# Fitting a minibinder to an EthD domain

The surface this binder covers takes in a helix, a long loop and the adjoining strand of an EthD domain-containing protein from Actinomycetes. The binder has 84 residues and three helices. All structures and binding outcomes here come from computation, with nothing measured.

Target sequence: MAESLLLAWASPASQESLAEFDTWYDEVHIPELRAAIPSISRVQRFQLVDPANGPTGRYLAVYEMDDADVAAAAAALGGGVKSGRIRMTAAMDTAITPPVTQWYQAHQA

Starting binder: SELEDAQQELLSAFWFYYNVVRLPIEAGEPAGSGGGLDITPEEEDEYYEEYVRAFRRYRALAARQGRLSDQYIRQYRLMRSLRQ

The predicted pose of the binder on its target:
Amino acid sequence: MAESLLLAWASPASQESLAEFDTWYDEVHIPELRAAIPSISRVQRFQLVDPANGPTGRYLAVYEMDDADVAAAAAALGGGVKSGRIRMTAAMDTAITPPVTQWYQAHQA
Amino acid sequence: SELEDAQQELLSAFWFYYNVVRLPIEAGEPAGSGGGLDITPEEEDEYYEEYVRAFRRYRALAARQGRLSDQYIRQYRLMRSLRQ
């Protein structure tokens, strides 16, 4: 059971860029995040669906982590990006629907 | 290539400024909270200026090669509007 989550929203720059975006995400980005954040235990990618209108152009990566130390994971992601260890892609939209991250920890009611 | 390097530097500086500095502020939270950092107002300005320098370098290189992307011009305008 995951102790924390990273939800990473991103969209391809265009429909023409989708294949390059997917290849980068699966073959470059996820491996670089796993190297930076060793607590990541599972990653799954999802497409946003409007129940009335079907699939959209928005995508979500869900990173499950075995560690509740969200601050350490967030610092590792930010440091990795600044240093160039975690690369971004020109195939990603950064103007209309820019990438957004959200951090969660397991909630005990 | 030099342009590809400038593009990567721009994307990295953009992502960091937007997700770590700007979005928390827009949500009424301390800058840096999205990156697990304690960021001072002076550092906010420094990260913004770092982003602006990366954009200007990319723009100059891309313009000389006729490859300037409208997306990155719109991205820059968005970041400027959030500062105002």
């Amino acid at each position: 059971m995951a102790e924390s989550l990273l939800l990473a929203w991103a969209s391809p720059a265009s429909q023409e860029s989708l294949a390059e975006f997917d290849t980068w995400y699966d073959e470059v980005h996820i491996p670089e995040l796993r190297a930076a954040i060793p607590s990541i235990s599972r990653v799954q990618r999802f497409q946003l669906v409007d129940p009335a209108n079907g699939p959209t152009g928005r995508y979500l990566a869900v990173y499950e982590m075995d560690d509740a130390d969200v601050a350490a994971a967030a610092a590792a992601l930010g440091g990795g990006v600044k240093s160039g260890r975690i690369r971004m892609t020109a195939a990603m939209d950064t103007a209309i629907t820019p990438p957004v991250t959200q951090w969660y920890q397991a909630h005990q009611a | 290539s030099e342009l590809e390097d400038a593009q990567q530097e721009l994307l990295s500086a953009f992502w960091f400024y937007y997700n770590v500095v700007r979005l928390p502020i827009e949500a009424g939270e301390p800058a840096g909270s999205g990156g697990g950092l304690d960021i001072t107002p002076e550092e906010e300005d420094e990260y913004y200026e770092e982003y602006v320098r990366a954009f200007r370098r990319y723009r100059a290189l891309a313009a000389r090669q006729g490859r300037l992307s409208d997306q990155y011009i719109r991205q820059y305008r968005l970041m400027r509007s959030l500062r105002q």

Each mutant is made from the reference, the best design so far, and compared with it. Changes are always in the binder.

## The binder's loop and first helix

The binder's loop residue G34 makes a backbone hydrogen bond to the target's W103. Does G34N strengthen predicted binding? Yes, it does. Asparagine keeps that bond and adds hydrogen bonds to the target's T101, including its backbone. An amide can pair with a strand's exposed polar groups, which probably explains the gain. This mutant becomes the reference.

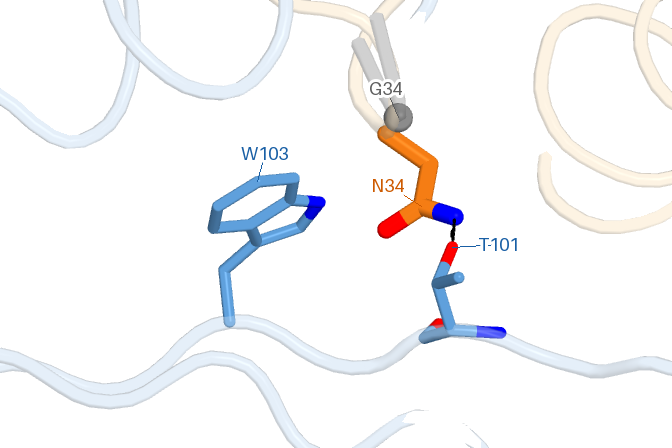
G34N near the target's T101 and W103, with the old side chain gray, the new one orange and target residues blue. Each close-up shows one of several predicted models, with close polar atoms joined by dashes; the text follows the consensus of the predictions, so the two can differ.

In the first helix, Q8 hydrogen-bonds to the backbone of the target's M88, F14 rests against its T94, P98 and P99, and L23 meets its V100. Is Q8M with F14T and L23I a predicted improvement or a regression? A large regression. I23 still meets V100, but M8 only grazes the target, T14 loses contact, and the binder's N19 and N34 lose bonds to T101. Threonine seems too small to replace the ring, though the blame may be shared.

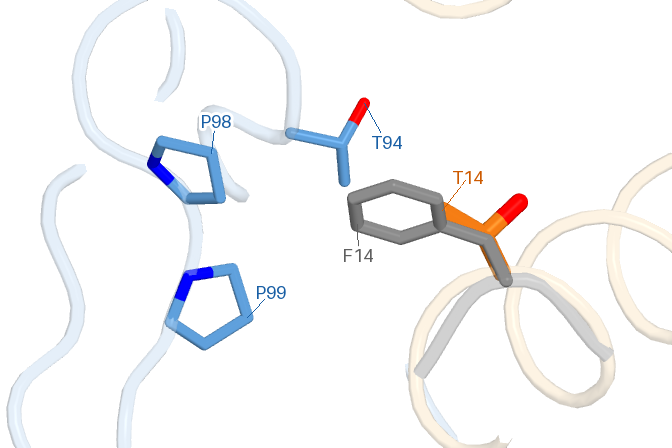
F14T beside the target's T94, P98 and P99.

Binder E50, in the second helix, forms a salt bridge with the target's K82. Does E50K, together with Q8D and F14M at the sites just described, make the binder less effective? Yes, in the prediction. D8 and K50 disengage, and M14 misses P98, although binder Y47 gains a bond to K82. Placing a positive charge near a lysine may add to the cost.

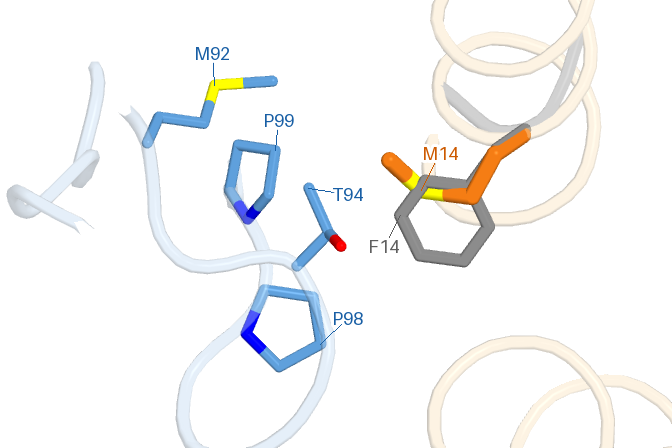
F14M with the target's M92, T94, P98 and P99.

Back in the loop, G35 shares a backbone hydrogen bond with the target's A75. Does G35N strengthen binding? No, predicted binding gets weaker. Asparagine leans on the target's A74, while the A75 bond and several binder contacts with T101 disappear. Glycine's small size and flexibility probably let the loop lie close to this helix.

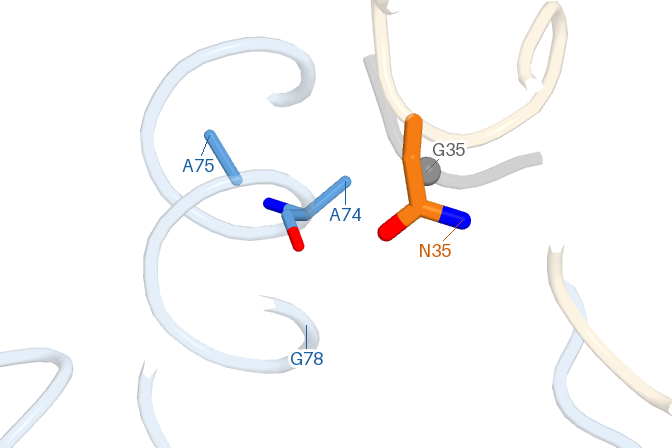
G35N beside the target's A74, A75 and G78.

Binder S12 touches the target's V81, and Y18 lies against its P98. Is S12N with Y18D an improvement or a regression? A predicted regression. N12 bonds to the backbone of the target's V81, I86 and M88, but D18 leaves P98, and binder F14 and N19 lose contacts with P99. Losing a ring beside proline may outweigh the new bonds.

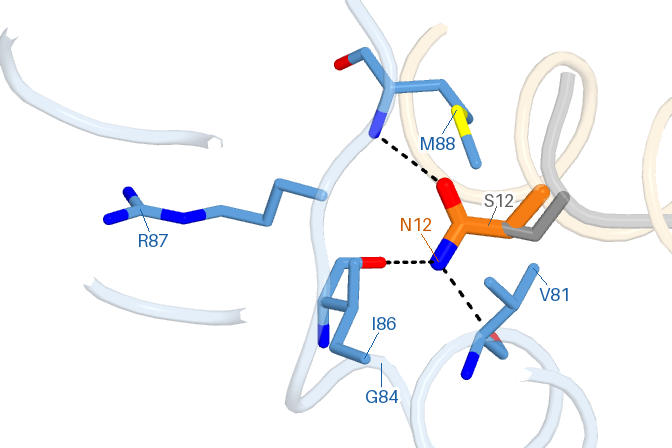
S12N among the target's V81, G84, I86, R87 and M88.

## The outer helices and the target's long loop

Y47, in the second helix, only brushes the target's K82. Q71, in the third, touches its D93 and bonds to its T94 backbone. Do Y47N and Q71M make the binder less effective? No, the model finds it more effective. N47 hydrogen-bonds to K82, and M71 settles against the target's A13, M92 and D93. Either the new bond or the flexible nonpolar side chain could be responsible. Both changes enter the reference.

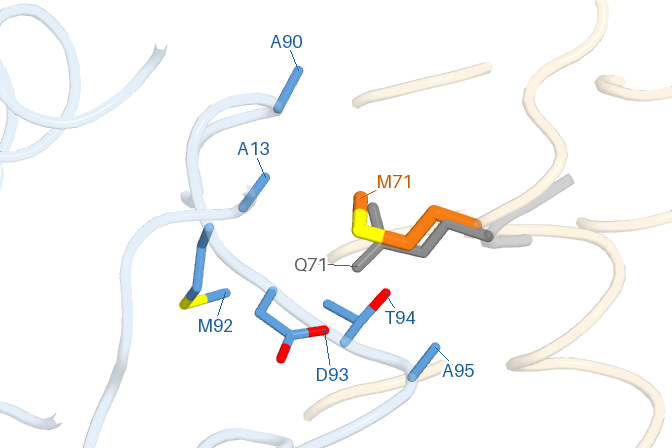
Q71M near the target's A13, M92, D93 and T94.

Binder Q7 grazes the target's A90, Q75 hydrogen-bonds to its T94, and F14 covers T94 and the two prolines. Do Q7E, F14S and Q75P strengthen binding? No, it is predicted to be far weaker. E7 remains marginal, S14 loses contact, and P75 touches the target's T94 and A95 without the bond. Serine probably leaves a gap, and proline may disturb the third helix.

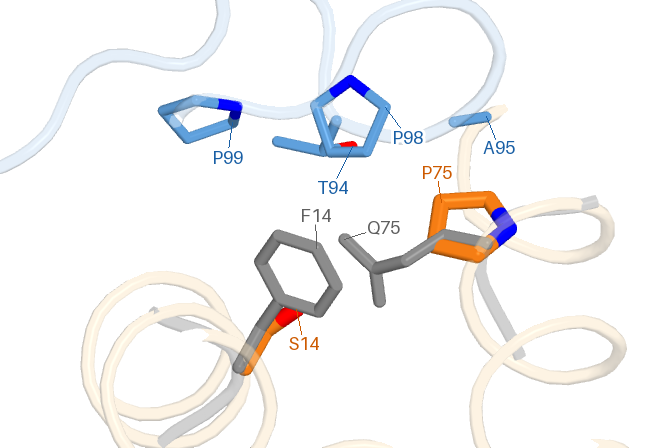
Q75P and F14S with the target's T94, A95, P98 and P99.

Is F14M alone, replacing the ring that spans the target's T94, P98 and P99, an improvement or a regression? The prediction is a regression. Methionine keeps T94 and P99 but again misses P98. Being nonpolar is apparently not enough here, where a broad, flat ring can cover both prolines.

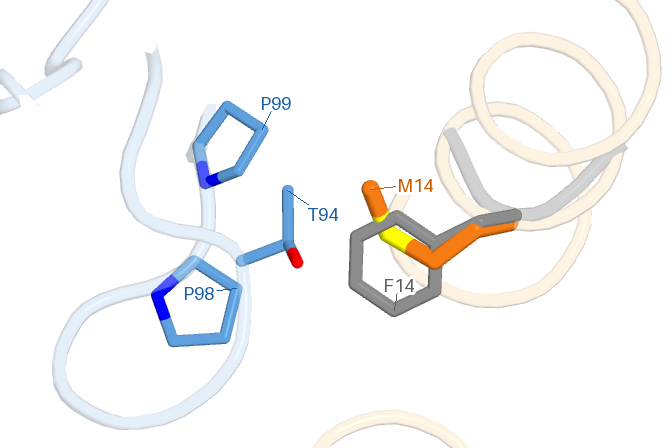
F14M beside the target's T94, P98 and P99.

Binder N34 bonds to the target's T101 and W103, G35 bonds to its A75, and M71 lies against its A13, M92 and D93. Do N34G, G35A and M71R make the binder less effective? Yes, far less by prediction. A35 keeps the A75 bond, but G34 loses T101, and R71 trades the packing for a bond to the target's A90 backbone. Undoing the helpful G34N is probably part of the cost.

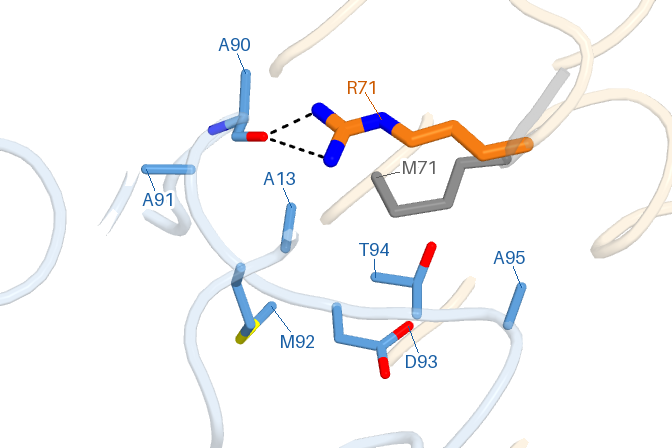
M71R near the target's A13, A90, M92 and D93.

With N34 left in place, do G35A and M71Q, at those same sites facing the target's A75 and M92, strengthen binding? No, computed binding is again much weaker. A35 touches the target's A74 and this time loses the A75 bond, while Q71 bonds to the M92 and T94 backbone. Binder contacts with T101 also slip. Crowding in the loop and lost nonpolar packing may both contribute.

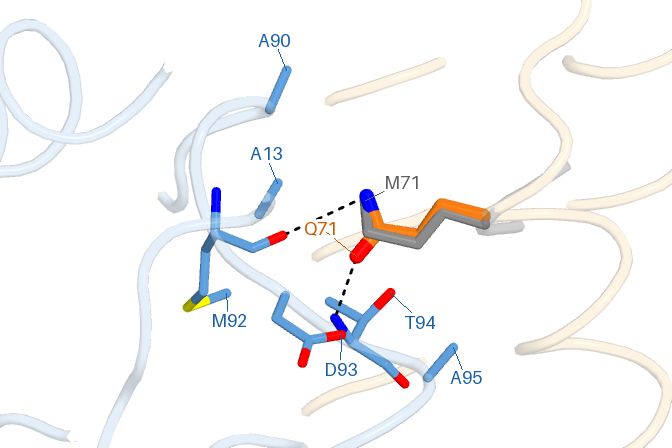
M71Q near the target's A13, M92, D93 and T94.

## The first helix and its neighbors

Binder W15 reaches the target's L77, V81, M88, P99 and T101. Nearby, S12 bonds to the V81 backbone and Q7 skims A90. Is Q7E with S12R and W15F an improvement or a regression? A large regression is predicted. F15 no longer reaches L77, R12 touches the target's V81 and G84 without the bond, and E7 stays peripheral. The smaller ring may underfill this nonpolar patch, though its effect is not isolated.

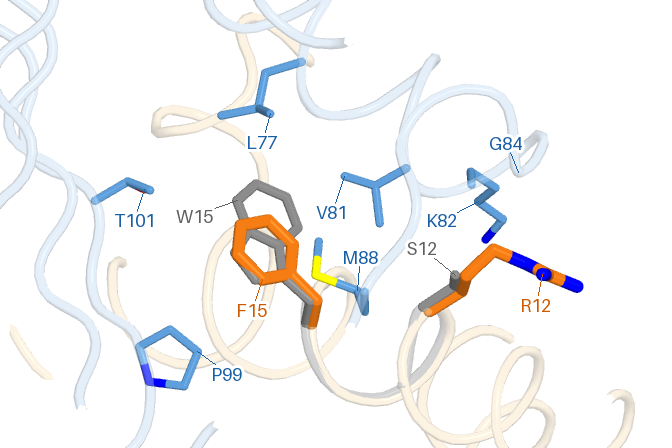
W15F and S12R with the target's L77, V81, G84, M88 and P99.

Binder L11 rests on the target's M88 and T89, and Y18 on its P98. Do L11H and Y18F make the binder less effective? Yes, much less in the model. H11 keeps its neighbors, adds the target's A90 and bonds to the T89 backbone, while F18 still meets P98. These local contacts do not explain the drop, but farther away binder W15 and N34 lose their hold on T101, suggesting a shifted fit.

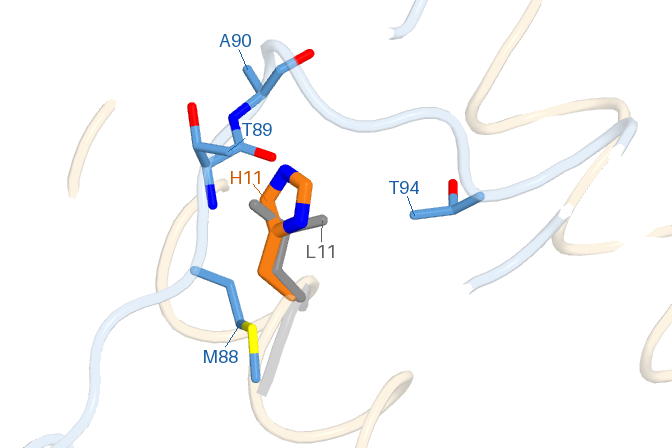
L11H with the target's M88, T89, A90 and T94.

Binder Q8 bonds to the target's M88 backbone, F14 covers its proline pair, and Y72, in the third helix, lightly touches its A90 and T94. Do Q8V, F14T and Y72I strengthen predicted binding? No, it falls sharply. V8 lies along the target's M88 to A90 and I72 meets its T94 and A95, but T14 disengages and binder S12 loses V81. The new contacts apparently cannot make up for the lost ring and hydrogen bonds.

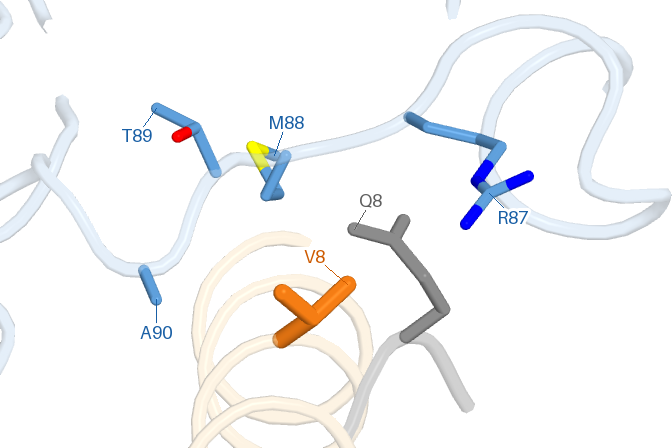
Q8V beside the target's R87, M88, T89 and A90.

Binder F16 lies against the target's G78 and K82, loop residue G36 grazes its A71 and A74, and M71 meets its A13, M92 and D93. Is F16Y with G36L and M71L an improvement or a regression? A regression, as modelled. Y16 keeps its partners and L36 touches the target's A71, but L71 shifts to the target's A95, and binder bonds to T101 are lost. Branched leucine may fit poorly where methionine or glycine sat.

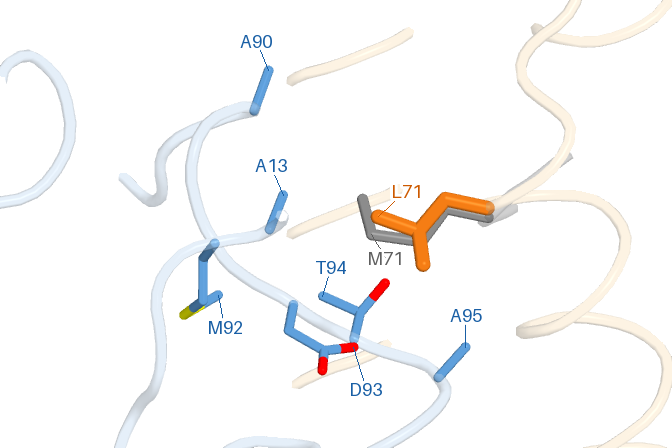
M71L near the target's A13, M92, D93 and A95.

Binder Q7 sits at the fringe by the target's A90, while N34 bonds to its T101 and W103. Do Q7R and N34A make the binder less effective? Yes, predicted binding weakens. R7 still only skims A90. A34 keeps the W103 backbone bond but loses T101, and binder W15 and N19 also lose contacts there. The missing amide is the likelier cause.

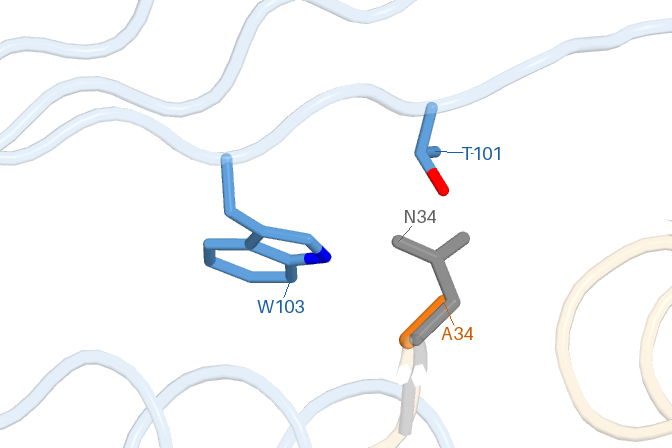
N34A beside the target's T101 and W103.

## Around the edges and at the center

R67, in a binder loop, has no lasting contact with the target. Does R67K strengthen binding? No, predicted binding stays about the same. Lysine also stays clear of the target and keeps the positive charge, so little difference is expected. The reference retains R67.

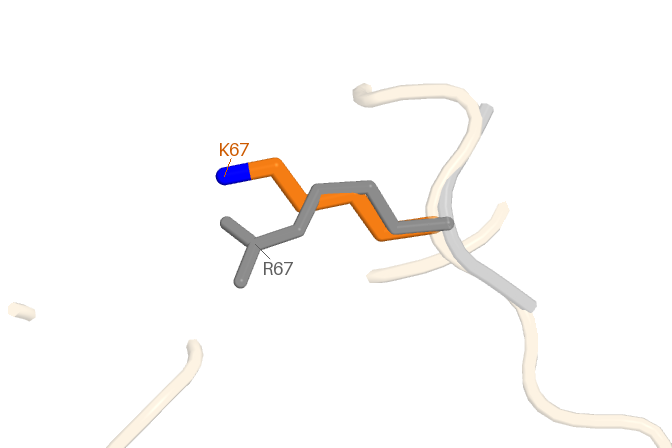
R67K, with no target residue close enough to be drawn.

Binder E44, in the second helix, is likewise out of regular contact. Is E44Q an improvement or a regression? A predicted regression. Q44 gains no partner, and binder W15 loses touch with the target's T101. Removing a charge might act indirectly, but the contacts offer no clear explanation.

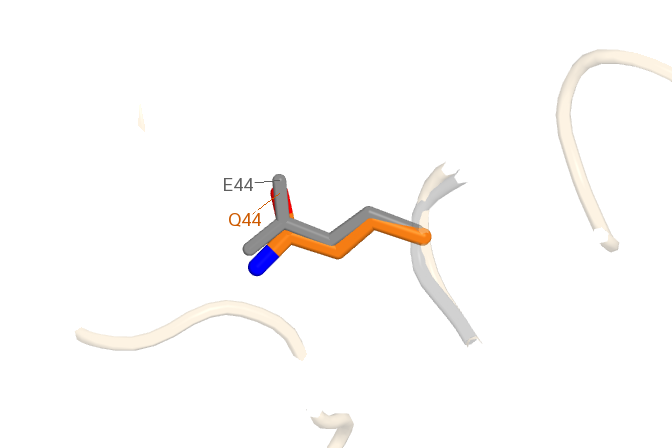
E44Q, with no target residue near enough to show.

Binder I39 in the loop and L61 in the second helix stand clear of the target, while Y72 brushes its A90 and T94. Do I39L, L61I and Y72F make the binder less effective? No, it is predicted to be more effective. L39 and I61 remain off the interface, and F72 settles against A90. Dropping the hydroxyl may suit that small nonpolar neighbor, or the other changes may improve the binder's own packing. All three enter the reference.

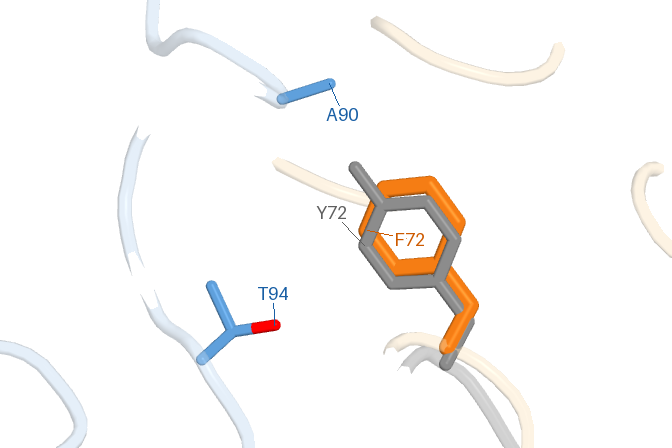
Y72F beside the target's A90 and T94.

Binder F14 covers the target's prolines, W15 stretches from its L77 to its T101, and N34 bonds to T101 and W103. Do F14Y, W15Y and N34G strengthen binding? No, the computed result is far weaker. Y14 bonds to the target's T94 backbone but loses P98, Y15 loses L77 and T101, and G34 gives up its bonds. Binder N19 loses bonds to P99 and T101 too. Hydroxyls may suit these nonpolar sites poorly, though the missing amide confounds the comparison.

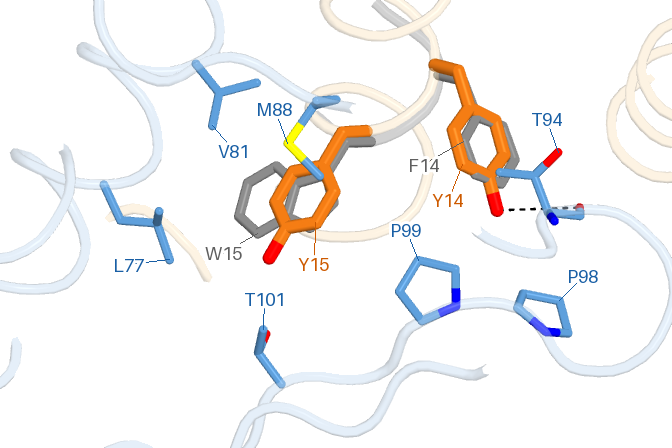
W15Y and F14Y with the target's L77, V81, M88, T94, P98, P99 and T101.

## What this surface asks of a binder

The best design carries G34N, I39L, Y47N, L61I, Q71M and Y72F. It is predicted to bind far better than the starting binder, with a confidently modelled interface.

Final binder: SELEDAQQELLSAFWFYYNVVRLPIEAGEPAGSNGGLDLTPEEEDENYEEYVRAFRRYRAIAARQGRLSDMFIRQYRLMRSLRQ

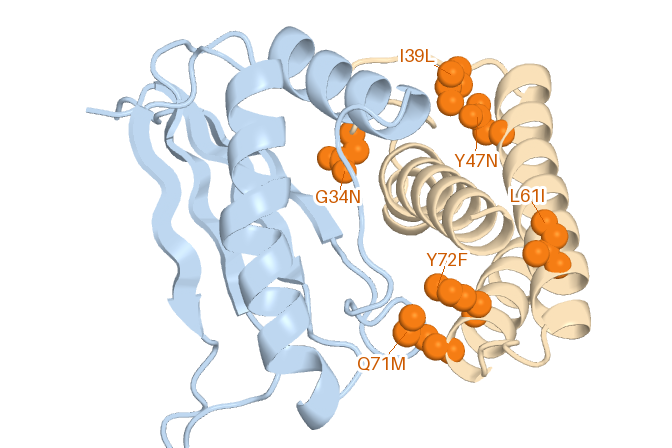
The final complex, with the target pale blue, the binder pale orange and side chains that differ from the start as orange spheres.

The predictions favor a first helix with large nonpolar side chains: F14 over the target's P98 and P99, W15 reaching its L77, V81 and M88, and L11, F16 and Y18 alongside. Around them, the favored designs use small or amide side chains for hydrogen bonds, with binder Q8 and S12 meeting the target's backbone, N19 and N34 meeting its T101, and Q75 its T94. Glycine at binder position 35 lies close to the target's helix. Binder N47 and E50 engage the target's K82, while M71 and F72 offer nonpolar surface to its long loop. Evidence from single changes supports F14, N34 and G35, whereas the other interface preferences rest on combined changes or modelled contacts.

The predictions argue against shrinking the central rings, crowding binder position 35, removing the amide at 34, or assuming that a residue away from the interface, such as E44, is free to change. Above all, they disfavor gaining local contacts at the expense of the binder's hold on the target's P98, P99 and T101.